The target is the YCII-related domain-containing protein from Oceanicola sp. D3.

Target sequence: MTAPIPTKRSATRKSQPLPRSASRSMTLTWRERSRKCWHDHSTHRAWPMKIWALISKPLVEREAYLHRLPEHLARQAELEAQGVLLAAGPLLDVEGNKTGAGLMLLRAETAEAAHDIAAEDPLHKDGFRSFELSEWTLKEGTLLAAFGCEPRGQ

Starting minibinder sequence: GKLSYNPAKLLLIAFKYGMSEEDMKKYIEWVKEELKKMPEKERKKYVEKFKKEAPEKKKEFIKEVKKKGVKNPEAYIELFKKLDRVVMSFE

All structures and outcomes here come from computational predictions of the complex and its interface, and none has been measured.

The first design makes the binder mutations S4K+K57Y. S4, in the N-terminal loop, hydrogen-bonds to target E71, while K57, in helix 3, has no lasting contact with the target. The variant, modelled in complex with the target, is seemingly a stronger binder and becomes the current lead. K4 only grazes E71 and Y57 stays off the interface, so the contacts do not explain the gain.

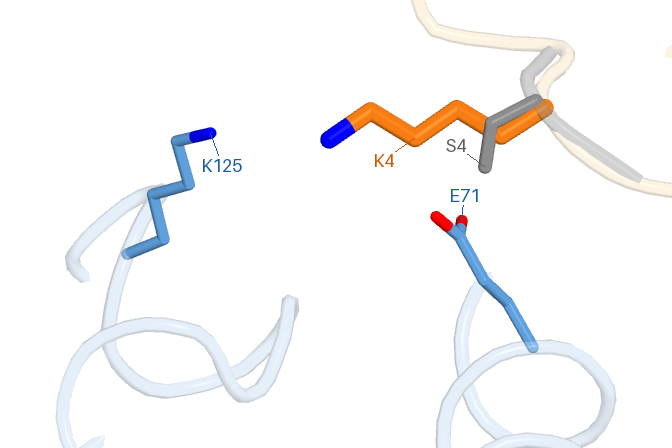
S4K is shown with target E71 and K125, with the old side chain in gray, the new one in orange and target residues in blue. Each close-up shows one of several predicted models, with close polar atoms joined by dashes; the discussion ignores those that don't recur across predictions.

K4E+L10E+I13W changes the binder's K4 and two helix 1 residues: L10, which rests against target P70 and E71, and I13, which lies against target L73 and A74. With these in place, the binder is predicted to bind worse, and the lead stands. E10 keeps only P70, W13 keeps only A74, and E4 has no stable partner. The binder also moves, pulling its Y5 off target A74 and E78. An acid near E71 and a bulky ring at position 13 could each be responsible.

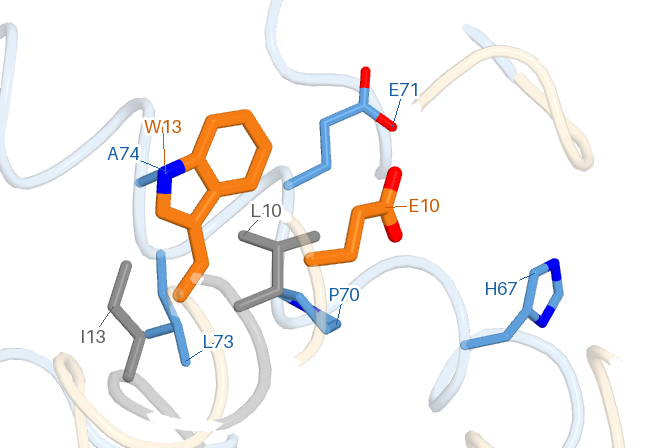
I13W and L10E are shown with target H67, P70, E71, L73 and A74.

K2Q+Y5F alters the binder's N-terminal loop, where K2 sits near the like charge of target R68, and Y5 lies along target E71, A74 and E78, hydrogen-bonding to the last. Predicted affinity after these mutations is reduced, and neither is kept. Q2 finds no regular partner and F5 retains only E71. The lost tyrosine contacts may outweigh any relief of charge repulsion, though the two effects are not separated.

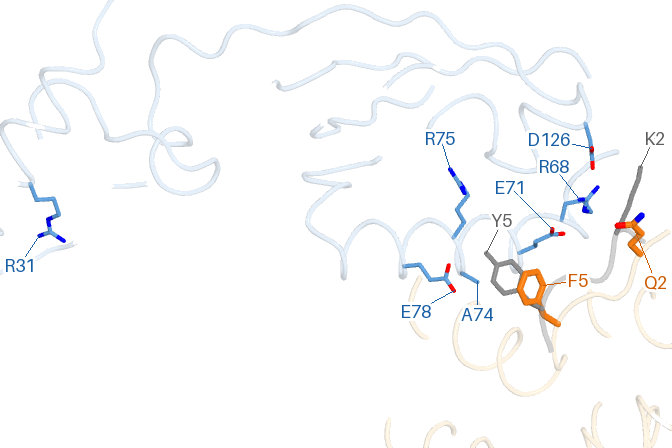
Y5F and K2Q appear with target residues including R68, E71, A74 and E78.

Y76W enlarges a residue in the binder's helix 4 that makes no persistent target contact. The modelled variant is seemingly a weaker binder and is dropped. W76 is also away from the target, so the contacts offer no explanation.

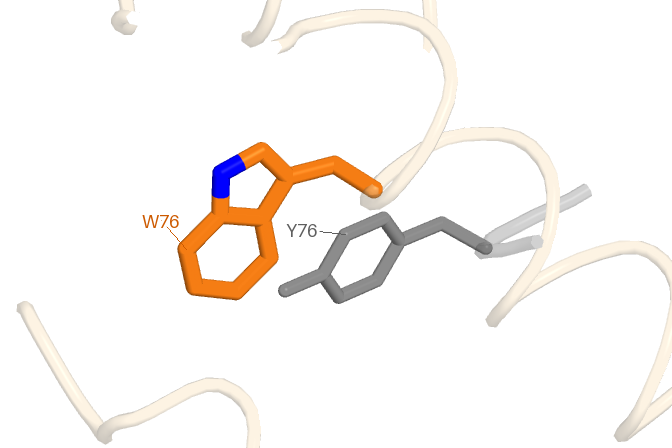
Y76W is shown with no target residue near enough to draw.

K26H replaces a lysine in the binder's helix 2 that brushes target H67. With it in place, the binder is expected to bind worse, so K26 stays. H26 leans on target L66, and the binder resettles with M19 against target L69 and D23 in a salt bridge with target R62. These added contacts leave the loss unexplained.

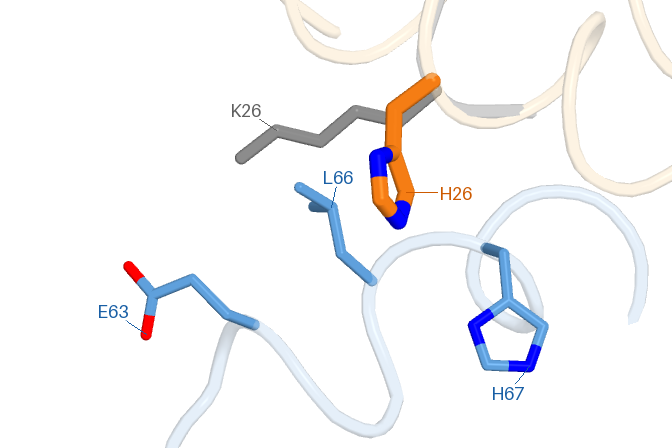
K26H is shown with target E63, L66 and H67, with the old binder laid onto the new pose.

Y5F+L10E+Y17A changes the binder's Y5, which meets target E71, A74 and E78, its L10, on target P70 and E71, and its helix 1 residue Y17, on target L73. Predicted affinity is sharply reduced, and the lead is unchanged. The variant cannot be placed reliably on the target, so its contacts are unknown. Removing a hydrogen-bonding group and two hydrophobic contacts together probably leaves too little to hold it in position.

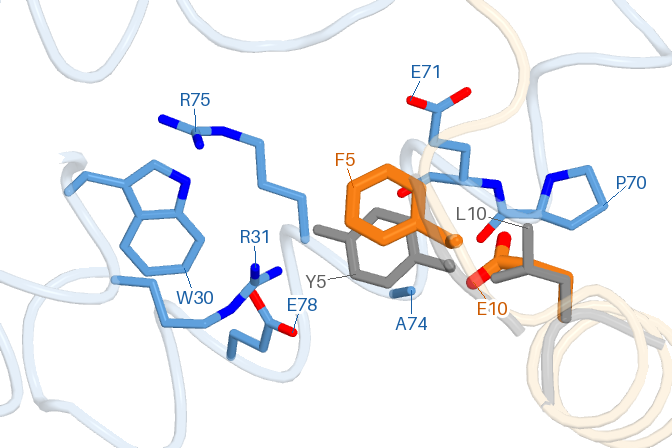
Y5F and L10E, laid onto the earlier design's pose, appear with target residues including P70, E71, A74 and E78.

K2R+L10R+Y17N replaces the binder residues near target R68, on target P70 and E71, and on target L73, respectively. Modelled in the complex, this variant seems a far weaker binder and is set aside. R2 has no lasting contact, R10 only skims P70 and E71, and N17 meets L73 and A74. The binder moves, gaining contacts through M19 and D23 but losing several through Y5. A long, charged side chain may be a poor substitute for leucine against the proline ring, although L10R is not isolated here.

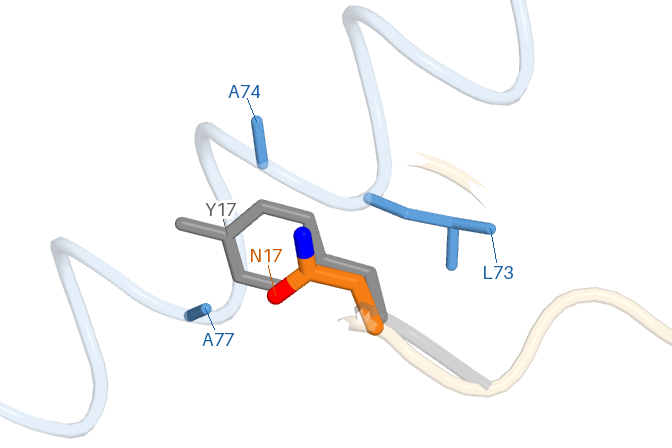
Y17N is shown with target L73, A74 and A77, with the old binder laid onto the new pose.

Y17H changes only the binder's ring that rests on target L73. With it in place, the binder is predicted to bind about the same, and the lead keeps Y17. H17 still contacts L73, though binder Y27 loses target P70. A smaller, more polar ring can apparently cover this leucine adequately.

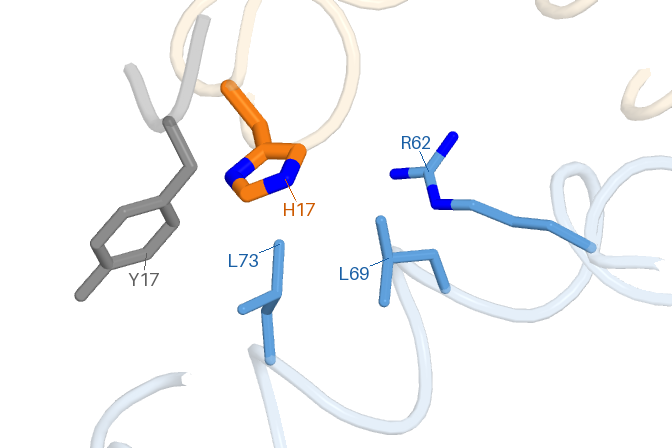
Y17H is shown with target R62, L69 and L73.

K4W+A14W puts tryptophans at binder K4, in light contact with target E71, and A14, which sits in helix 1 against target P70. Computed affinity falls steeply, and both mutations are discarded. No dependable bound arrangement emerges. A likely reason is that tryptophan cannot fit where alanine's methyl group meets P70, but K4W may contribute.

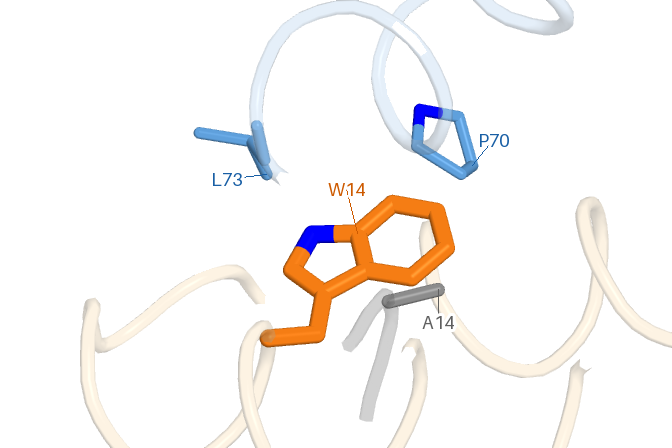
A14W is shown with target P70 and L73.

Y5L+K9Y+Y27W spans three parts of the binder. Loop residue Y5 contacts target E71, A74 and E78, K9 in helix 1 just reaches E78, and Y27 in helix 2 lies on target P70. The modelled variant is seemingly a stronger binder and becomes the current lead. L5 only grazes A74, which Y9 now covers, while W27 lies against target H67 and P70 and hydrogen-bonds to the H67 backbone. The binder repositions, bringing M19 onto target L69 and L73 and D23 into a salt bridge with target R62. The indole's broad face and NH donor plausibly suit this site, but no single mutation can take the credit. The hydrogen bond to E78 is evidently dispensable in this combination.

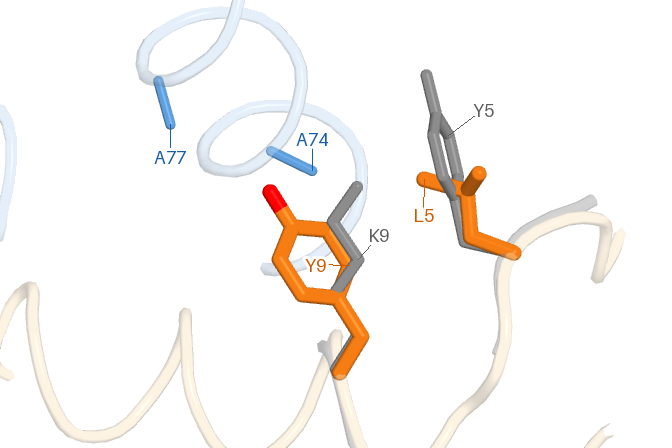
Y5L and K9Y are shown with target A74 and A77, with the old binder laid onto the new pose.

K2R+L10K acts on this lead, whose K2 brushes target E71 and whose L10 rests on target P70. With the pair in place, the binder is expected to bind worse, and neither is carried forward. Both new residues keep those contacts, but the binder shifts, so that its Y9 leaves target A74 and its M19 leaves target L73. This again suggests that charge suits position 10 poorly, though K2R may share the blame.

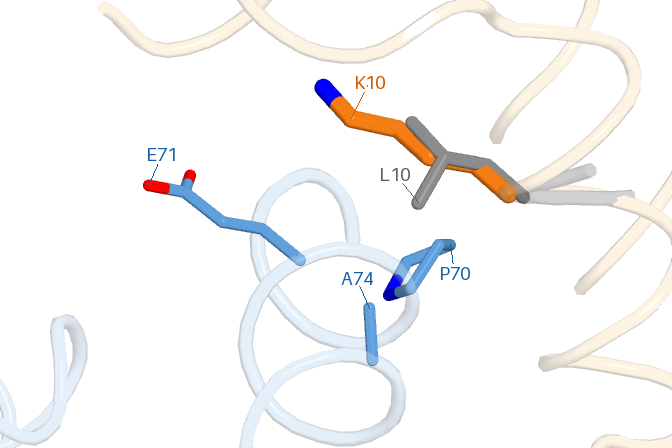
L10K is shown with target P70, E71 and A74.

Y17L replaces the binder tyrosine that now spans target L73 and A77. Predicted affinity after this mutation is reduced, so Y17 stays. L17 reaches only L73, and the binder moves enough for its M19 to lose that same residue. Given that histidine is tolerated in the earlier lead, a flat ring may matter more here than hydrophobicity alone.

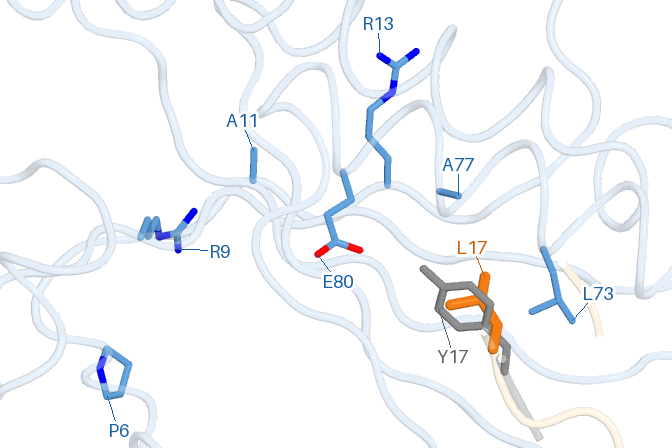
Y17L appears with target residues including L73, A77 and E80.

M19L lies in the loop between the binder's first two helices, where methionine touches target L69, P70 and L73. The modelled variant seems about equal as a binder, and the lead keeps M19. L19 holds L69 and P70 but not L73, and an adjustment of the binder brings its K2 near target R68. Either nonpolar side chain appears to serve this hydrophobic patch.

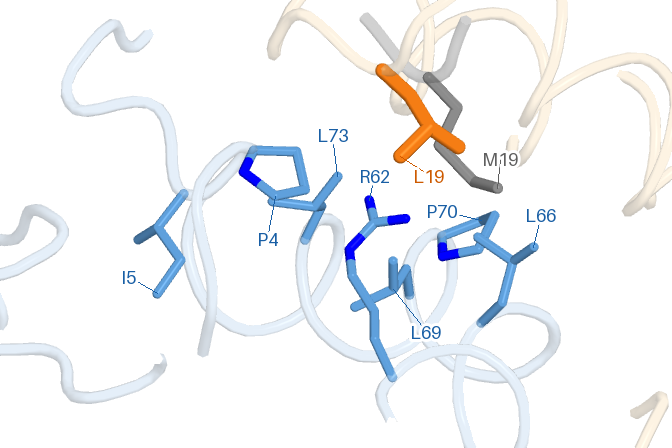
M19L appears with target residues including L66, L69, P70 and L73.

G1S changes the binder's first residue, which makes only glancing contact with target R68. With serine in place, the binder is predicted to bind better, and this design becomes the current lead. S1 has no stable target contact itself, but the binder resettles so that its K2 forms a salt bridge with target D126, while also lying near the positive R68. The benefit is probably indirect, perhaps because a less flexible terminus helps place K2.

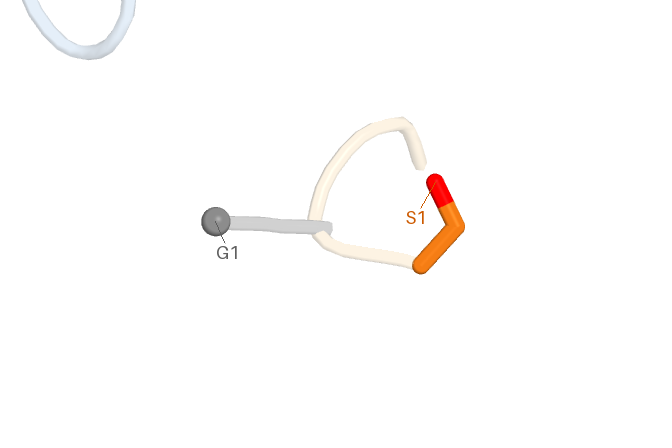
G1S is shown with the old binder laid onto the new pose and no target residue near enough to draw.

L10F puts an aromatic ring in place of the binder leucine on target P70. Predicted affinity is greatly reduced, and L10 stays. F10 touches more of the target, reaching P70, E71 and A74, but binder A14 loses P70. The larger ring may prop helix 1 away from the proline. Taken with the charged variants, this suggests that position 10 needs both moderate size and nonpolar character.

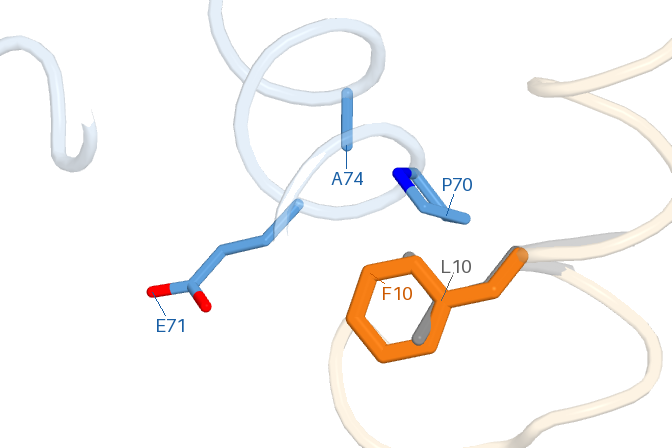
L10F is shown with target P70, E71 and A74.

Y9F removes the hydroxyl from a binder residue that, in the current lead, only skims target A74 and A77. Modelled in the complex, the variant is seemingly no different as a binder and is not adopted. F9 contacts the target's W30 and A74, and the binder shifts so that its E60 forms a salt bridge with target R31. The hydroxyl appears unnecessary, and the added contacts bring no clear predicted benefit.

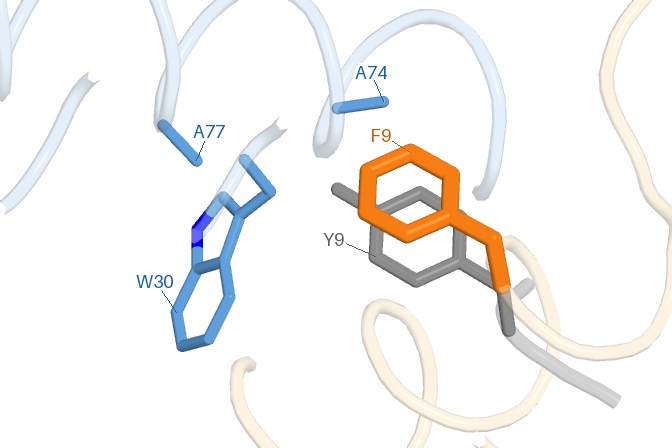
Y9F is shown with target W30, A74 and A77.

The best design overall carries G1S+S4K+Y5L+K9Y+Y27W+K57Y. It is predicted to bind far better than the starting design, and its interface is modelled with confidence.

Final sequence: SKLKLNPAYLLLIAFKYGMSEEDMKKWIEWVKEELKKMPEKERKKYVEKFKKEAPEYKKEFIKEVKKKGVKNPEAYIELFKKLDRVVMSFE

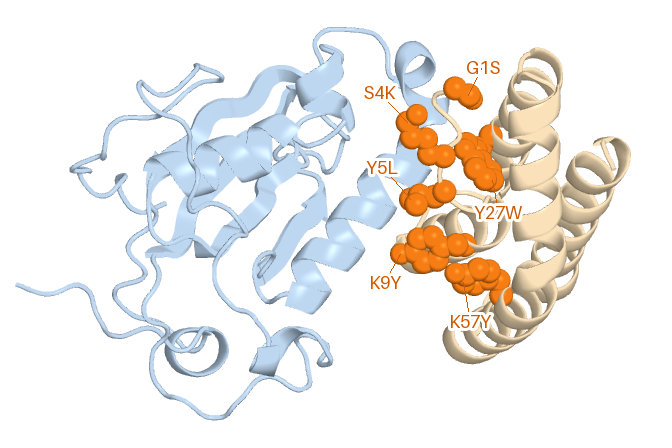
The whole final complex is shown with the target in pale blue, the binder in pale orange and side chains that differ from the start as orange spheres.

The predictions favor a binder that fits closely over the target's helical, largely nonpolar patch of L66, L69, P70, L73, A74 and A77. At its centre, target P70 takes leucine at binder position 10 and alanine at 14, with I13 alongside on target L73 and A74. Position 17 does best with a ring, tyrosine or histidine, and the final Y17 also hydrogen-bonds to target E80. Position 19 accepts methionine or leucine, and position 9 tyrosine or phenylalanine. From helix 2, the binder's W27 and W30 cover target H67, with W27 also reaching P70, while K26, preferred over histidine, lies on target L66. Charge pairs sit at the edges, binder D23 with target R62 and binder K2 with target D126.

The predictions disfavor phenylalanine at binder position 10, leucine at 17 and, away from the interface, tryptophan at 76. They also argue against charge at 10 and tryptophan at 13 or 14, though that evidence comes only from combined mutations. Extra contacts alone do not reliably raise predicted affinity, and preserving the close fit around target P70 appears to matter more.